# Nanobody design against a bacterial DUF86 domain-containing protein

This site on a bacterial DUF86 domain-containing protein asks a binder to cover a mostly helical surface of mixed chemistry. Basic and acidic side chains lie close together, among hydrophobic and uncharged polar ones. A binder has to bury the nonpolar surface while leaving the charges with suitable partners or access to water.

Target sequence: MPDKDVILSKISRIQRCLRRIKEITNLNPENLDDLLIQDAFILNLQRAVQASIDIAVHIVASEALGLPTSLKDNFRLLFENNIIDENTFKKMQKMAGFRNIAVHDYQSLNIGILKSILTKNLKDLEDFYTIIVHKYDLTSNNI

Starting nanobody (VHH): QVQLQESGGGLVQPGGSLRLSCAASGTLDSIDFVGWYRQAPGKERELVASISLLDATAYAESVEGRFTISRDNVKNTLYLQMNSLKPEDTAMYYCRDVFKPSWGQGTQVTVSS

Numbering runs sequentially along each chain rather than by an antibody scheme. All structures here are predicted, and every effect on binding is a computational judgement of the modelled interface, not a measurement.

In the starting model, the binder's CDR1 meets target Q15, R19 and K22 and reaches across to Y129, T130 and V133. CDR2 lies along the target helix from L122 to H134, and CDR3 touches target L8, I11 and T139. Each step modifies the template, meaning the best design so far, and is compared with it. Substitutions are always in the binder.

## Step 1: V to Q at position 98

With V to Q at position 98, the binder is predicted to hold the target less firmly. In the template, this CDR3 valine rests against T139 in a target loop. The variant has no reliable placement on the target, so its contacts cannot be read. A longer, polar side chain may suit this spot less well than a compact nonpolar one. V98 stays.

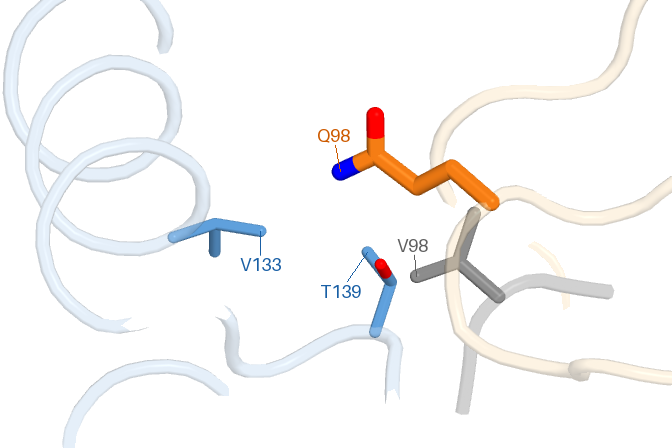
V to Q at position 98 near target V133 and T139, with the old side chain in gray, the new one in orange and target residues in blue. Each close-up shows one of several predicted models, with close polar atoms joined by dashes; the discussion ignores those that don't recur across predictions.

## Step 2: D to F at position 55

The variant with D to F at position 55 gains a great deal of predicted affinity. Both the old and the new CDR2 side chain only graze target K123 and E126, so new packing does not explain the gain. One possibility is that it helps to remove a negative charge from the neighbourhood of target E126. F55 enters the template.

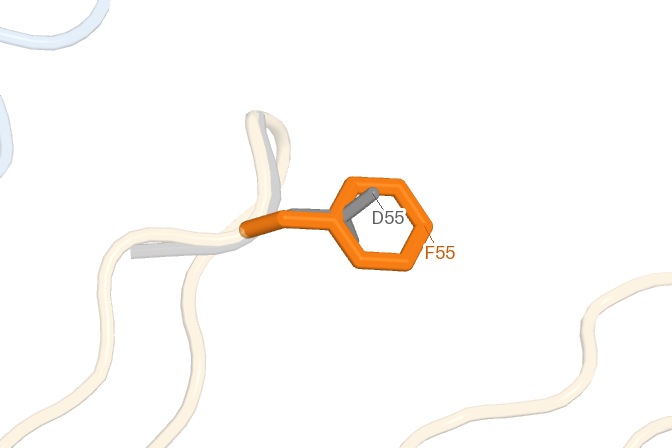
D to F at position 55, with no target residue close enough to be drawn.

## Step 3: D to E at position 29

Carrying D to E at position 29, the modelled complex appears as stable as the template's. In CDR1, glutamate keeps aspartate's backbone hydrogen bond to target R19 and its salt bridge with target K22. Small shifts occur elsewhere, but the flexible lysine seems able to pair with an acid of either length. The template keeps D29.

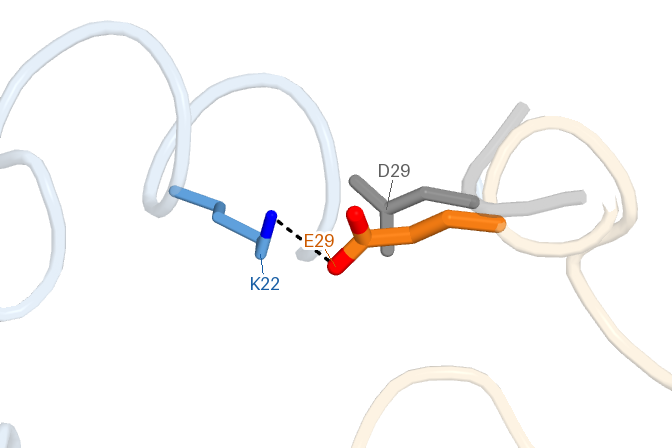
D to E at position 29 beside target K22.

## Step 4: A to Y at position 58

With A to Y at position 58, the binder is expected to bind less tightly than the template. The CDR2 tyrosine lies against target H134, as alanine does, and finds no new partner. Meanwhile binder F33 loses touch with target V133, and framework Y37 loses its hydrogen bond and packing with target T139. In this setting the ring appears to disturb other contacts without compensating for them, and it is not adopted.

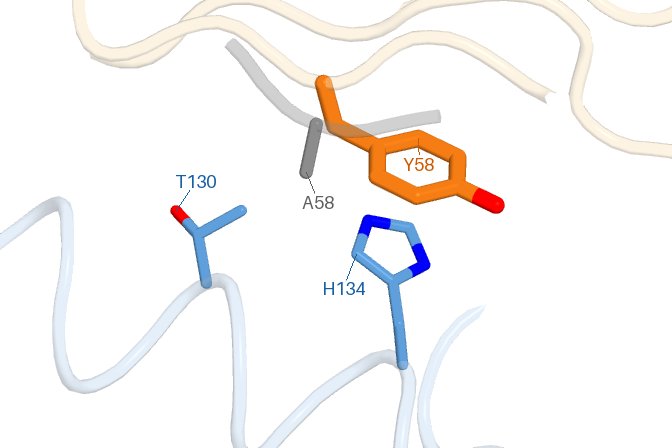
A to Y at position 58 beside target T130 and H134.

## Step 5: L to D at position 53

With L to D at position 53, the binder is predicted to hold the target far less firmly. The CDR2 leucine leans on target R19 and makes a backbone hydrogen bond to target E126. Aspartate gives up both, and although it forms a salt bridge with target K22, it sits close to the like charge of E126. Binder D29 also loses its links to R19 and K22. The new salt bridge thus seems to displace an existing one, at the added cost of repulsion and lost packing. L53 stays.

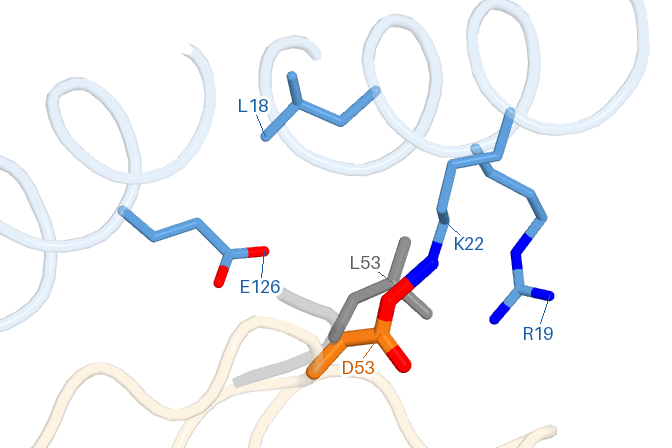
L to D at position 53 among target L18, R19, K22 and E126.

## Step 6: F to L at position 33

The variant with F to L at position 33 gains predicted affinity. Both CDR1 side chains sit against target Y129, T130 and V133, so the contacts alone do not explain the difference. Leucine may fit this patch more easily than a rigid ring while keeping it covered with nonpolar surface. L33 joins F55 in the template.

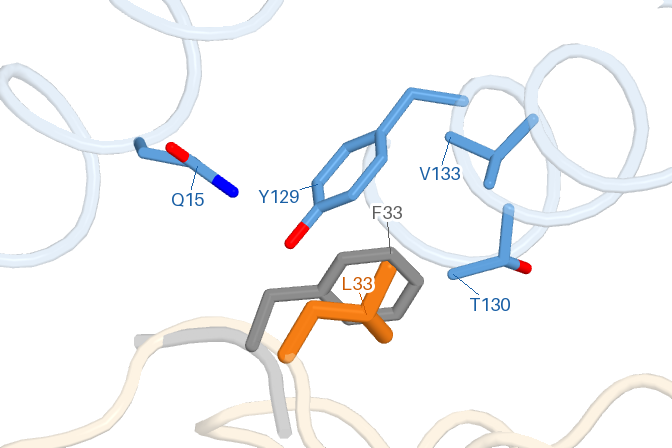
F to L at position 33 beside target Q15, Y129, T130 and V133.

## Step 7: K to R at position 100

Carrying K to R at position 100, the complex appears about as stable as the template's in the prediction. Neither CDR3 side chain keeps a lasting contact with the target, and the charge is unchanged, so there is little for the interface to respond to. K100 stays.

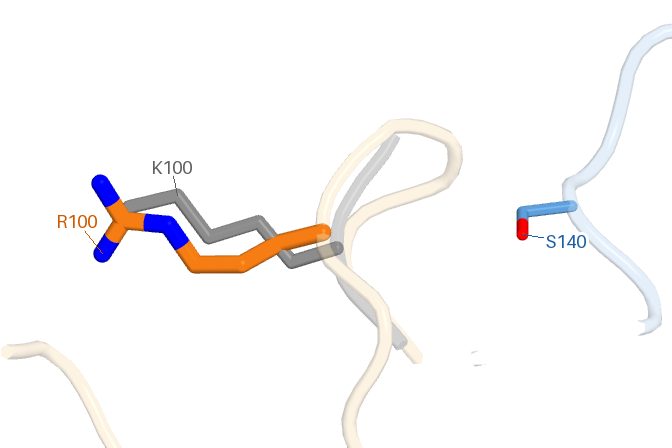
K to R at position 100 near target S140.

## Step 8: D to N at position 32

The variant with D to N at position 32 is computed to bind about as tightly as the template. Aspartate, in CDR1, lies against target Q15 and forms a salt bridge with target R19. Asparagine keeps the Q15 contact and hydrogen-bonds to R19 instead. This suggests that a polar partner of the same shape is enough here, even without the charge. The template keeps D32.

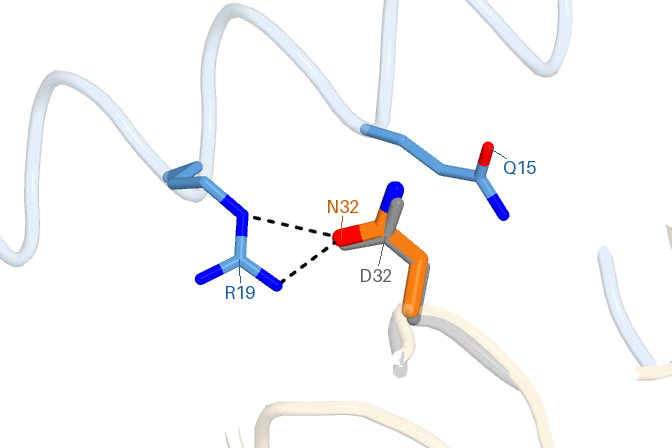
D to N at position 32 beside target Q15 and R19.

## Step 9: A to K at position 58

With A to K at position 58, the predicted hold on the target is far weaker. Alanine sits against target T130 and H134 in the template, whereas the lysine variant does not settle into a trustworthy binding position. Burying a long, positively charged side chain against this largely uncharged patch could be costly, though no contacts are available to confirm it. The substitution is dropped.

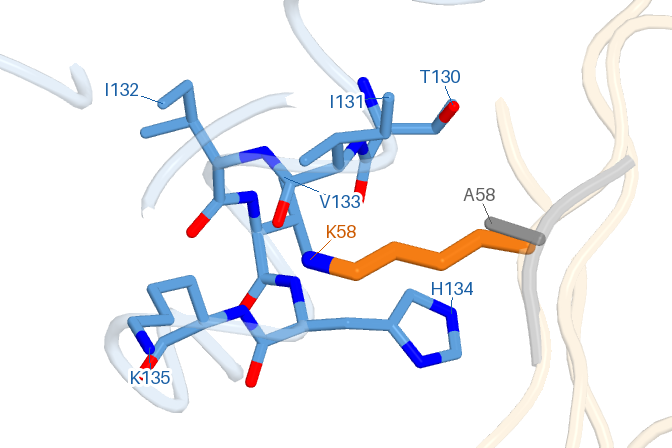
A to K at position 58, laid onto the template's pose, near target T130, I131, V133, H134 and K135.

## Step 10: L to T at position 33

The variant with L to T at position 33 loses predicted affinity. Threonine trades leucine's packing against target Y129, T130 and V133 for hydrogen bonds to Q15 and Y129. Elsewhere, binder Y37 shifts from target T139 to S140, and the backbones of binder L47 and A58 bond to target S140 and H134, respectively. The added polar contacts apparently do not repay the lost nonpolar cover. Of the three residues tried here, the mid-sized hydrophobic one fares best, and L33 stays.

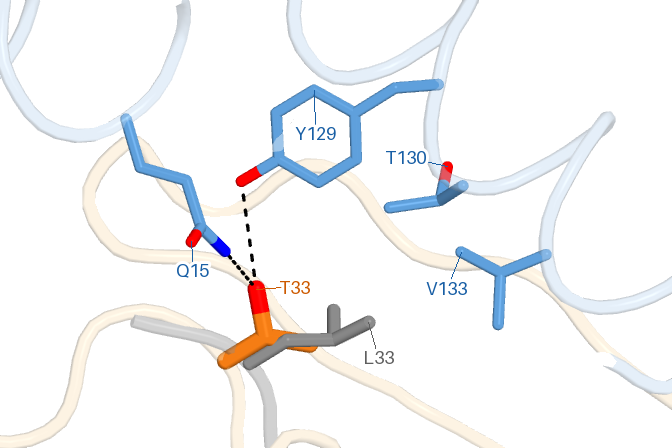
L to T at position 33 beside target Q15, Y129, T130 and V133.

## Step 11: F to G at position 55

Carrying F to G at position 55, the modelled complex appears as stable as the template's. Glycine, like phenylalanine, only skims target K123 and E126, though binder A56 loses its contact with K123. Since the whole ring can go with no clear cost, the gain in step 2 probably comes from removing aspartate. The template keeps F55.

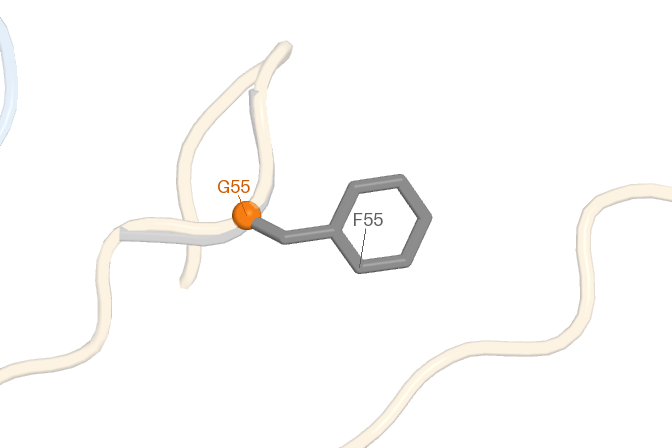
F to G at position 55, with no target residue near enough to be shown.

## Step 12: D to Q at position 32, L to N at position 54, F to Y at position 55

With D to Q at position 32, L to N at position 54 and F to Y at position 55, the binder is expected to bind far less tightly than the template. No dependable arrangement of the complex emerges. In the template, D32 engages target Q15 and R19, F55 is peripheral, and L54 nestles against target L122 and E126 while its backbone bonds to E126. Putting a polar amide in that leucine's place is a plausible cause, but the three effects cannot be separated. None of the substitutions is kept.

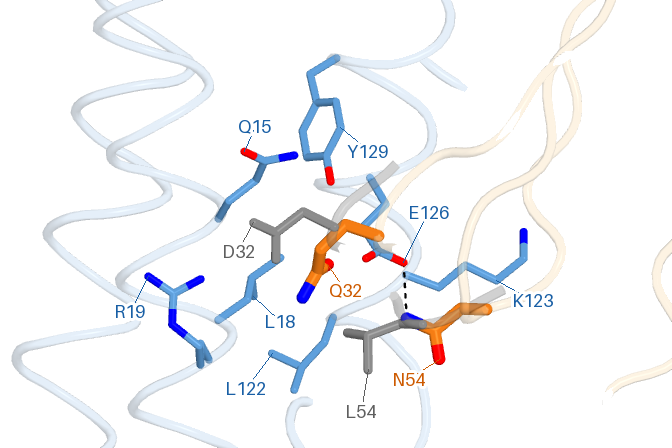
L to N at position 54 and D to Q at position 32, with target Q15, L18, R19, L122, K123, E126 and Y129.

## Step 13: L to I at position 54

With L to I at position 54, the binder is predicted to hold the target far less firmly. Leucine's contacts with target L122 and E126 give way to a complex whose geometry is uncertain. Isoleucine is similarly hydrophobic but branches next to the backbone, which may spoil the fit or the loop shape that presents the backbone to E126. A need for leucine's shape would also fit the result with asparagine in step 12. L54 stays.

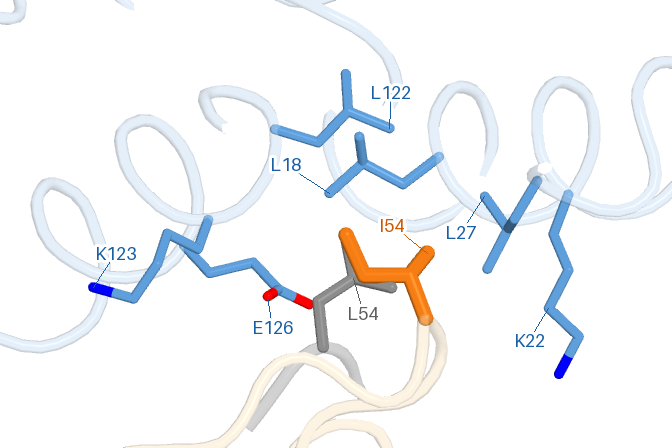
L to I at position 54 among target L18, K22, L27, L122, K123 and E126.

## Step 14: L to I at position 53

The variant with L to I at position 53 suffers a large loss of predicted affinity. Leucine's packing against target R19 and its backbone bond to E126 are gone, and isoleucine only brushes R19, K22 and E126. Together with the aspartate result, this suggests that the position needs both nonpolar character and leucine's particular shape. L53 stays.

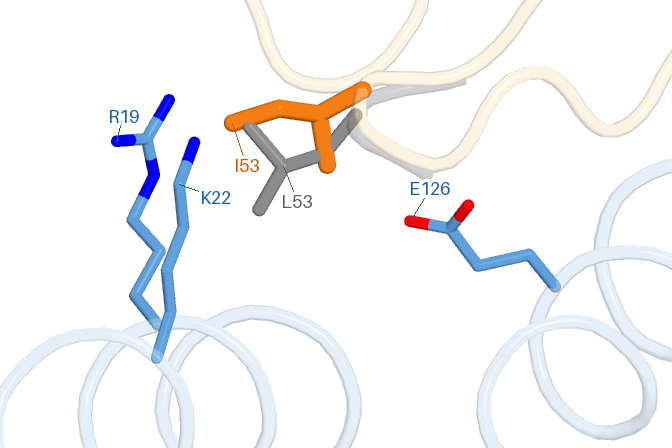
L to I at position 53 beside target R19, K22 and E126.

## Step 15: D to E at position 29, A to S at position 56, A to Y at position 58

Carrying D to E at position 29, A to S at position 56 and A to Y at position 58, the modelled complex appears more stable than the template's. E29 preserves the links to target R19 and K22. In CDR2, S56 keeps alanine's packing against target K123, E126 and D127, and adds hydrogen bonds to the side chain and backbone of D127. Y58 covers target T130 and H134 and extends to I131.

Elsewhere, binder V98 gains contact with target H134 and a backbone bond to T139. Binder L33 lets go of target T130 and V133, and binder Y37 loses its hydrogen bond to T139.

On an earlier template, E29 alone is neutral and Y58 alone is unfavorable. That makes the serine's new bonds an attractive explanation, but S56 is not tested alone, and the tyrosine now has L33 rather than F33 in its background. The gain belongs to the combination, and all three substitutions enter the template.

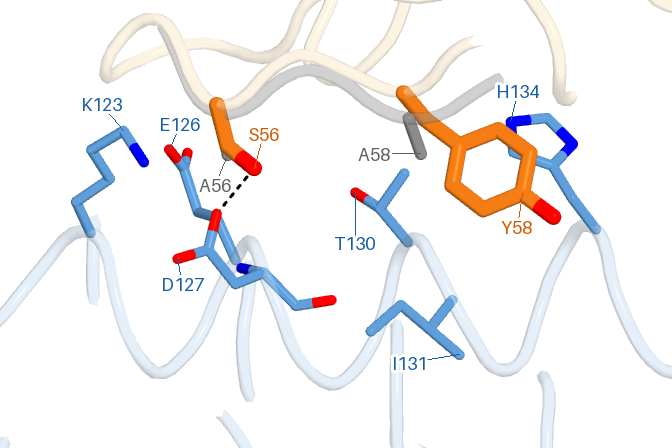
A to S at position 56 and A to Y at position 58, with target K123, E126, D127, T130, I131 and H134.

## Step 16: F to G at position 55, S to A at position 56, Y to R at position 58

The variant with F to G at position 55, S to A at position 56 and Y to R at position 58 is computed to bind far less tightly than the template. Position 55 remains marginal. A56 keeps its packing but cannot make serine's hydrogen bonds to target D127, and R58 lays a positive charge on target T130, I131 and H134. Binder L33 regains target T130 and V133, while binder V98 loses H134.

Glycine alone is tolerated in step 11, so suspicion falls on the lost hydroxyl and on the arginine, which echoes the lysine of step 9. Their shares are unknown, and the template is unchanged.

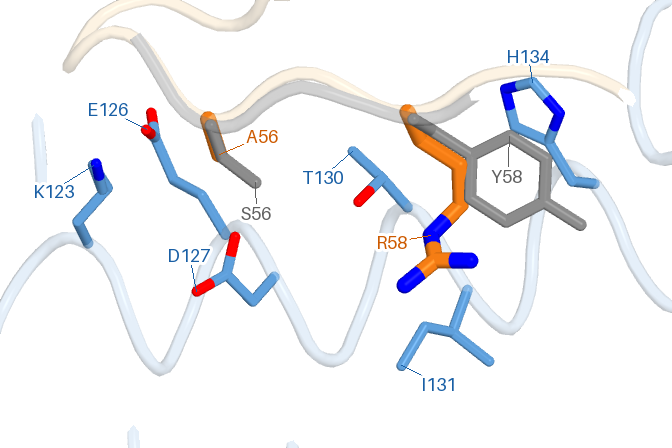
S to A at position 56 and Y to R at position 58, with target K123, E126, D127, T130, I131 and H134.

## Step 17: F to Y at position 55

With F to Y at position 55, the binder is predicted to hold the target about as firmly. Tyrosine has the same glancing contact with target K123 and E126. Phenylalanine, glycine and tyrosine thus perform alike in single substitutions, supporting the inference that aspartate is the liability here. F55 stays.

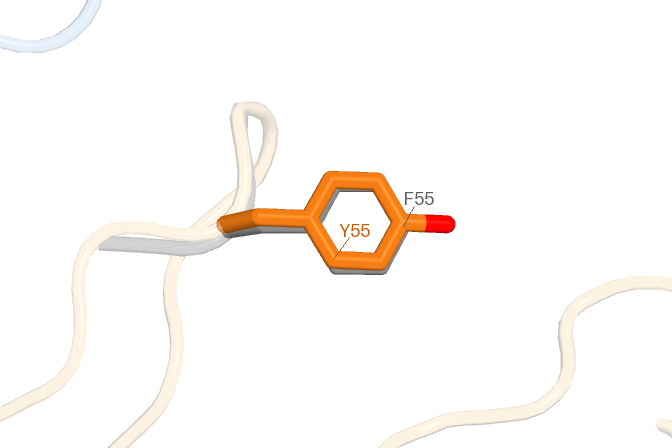
F to Y at position 55, with no target residue within drawing range.

## Step 18: L to H at position 53, L to R at position 54, F to S at position 99

The variant with L to H at position 53, L to R at position 54 and F to S at position 99 loses much predicted affinity. Its position on the target cannot be established with confidence. The substitutions replace both CDR2 leucines around target R19, L122 and E126, along with the CDR3 ring that covers target L8, I11, V133 and T139. Either leucine could account for the loss, given steps 13 and 14, so the importance of F99 remains open. None is kept.

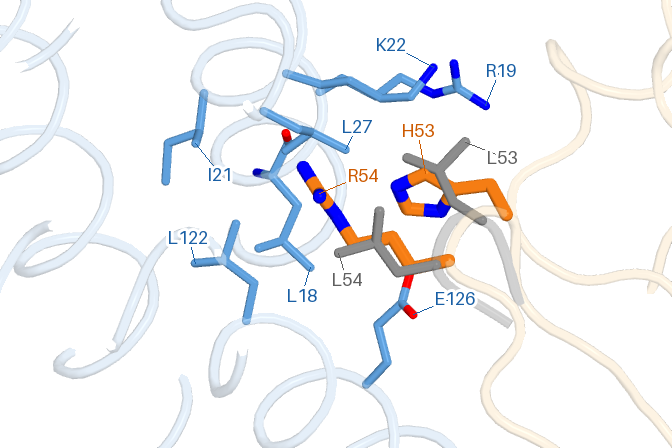
L to R at position 54 and L to H at position 53, laid onto the template's pose, near target L18, R19, K22, L122 and E126.

## The resulting design

The best design overall is the template from step 15. It differs from the start by D to E at position 29, F to L at position 33, D to F at position 55, A to S at position 56 and A to Y at position 58. Its predicted binding is far better than that of the starting nanobody, and its interface is modelled with confidence.

Final sequence: QVQLQESGGGLVQPGGSLRLSCAASGTLESIDLVGWYRQAPGKERELVASISLLFSTYYAESVEGRFTISRDNVKNTLYLQMNSLKPEDTAMYYCRDVFKPSWGQGTQVTVSS

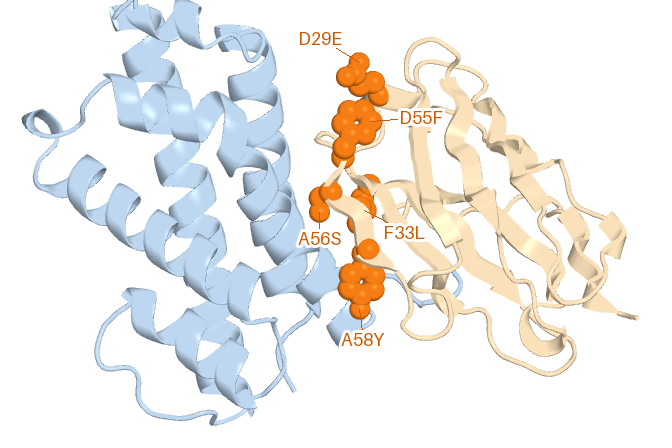
The whole final complex, with the target in pale blue, the binder in pale orange and the side chains that differ from the start as orange spheres.

## What this target wants from a binder

The predictions favor a CDR2 anchored around target E126. Binder S52 hydrogen-bonds to it, as do the backbones of L53 and L54, whose side chains rest on target R19 and L122, respectively. Both positions call for leucine, and even isoleucine fares badly. Further along, the favored combination has serine at 56 bonding to target D127 and tyrosine at 58 covering T130, I131 and H134, although that tyrosine is unfavorable alone in an earlier background.

In CDR1, the predictions accept either acid at 29 opposite target K22, and aspartate or asparagine at 32 opposite R19. They prefer leucine to phenylalanine or threonine at 33, even though its packing recedes in the final model. In CDR3, valine is preferred to glutamine at 98, by target T139, and F99 covers the hydrophobic patch of L8, I11 and V133, though it is never varied alone.

The predictions argue against aspartate at 53 or 55, near target E126, against lysine and probably arginine at 58, and against trading nonpolar packing for polar contacts at 33 or 53. They leave room for uncharged residues of very different sizes at 55, and for either lysine or arginine at 100.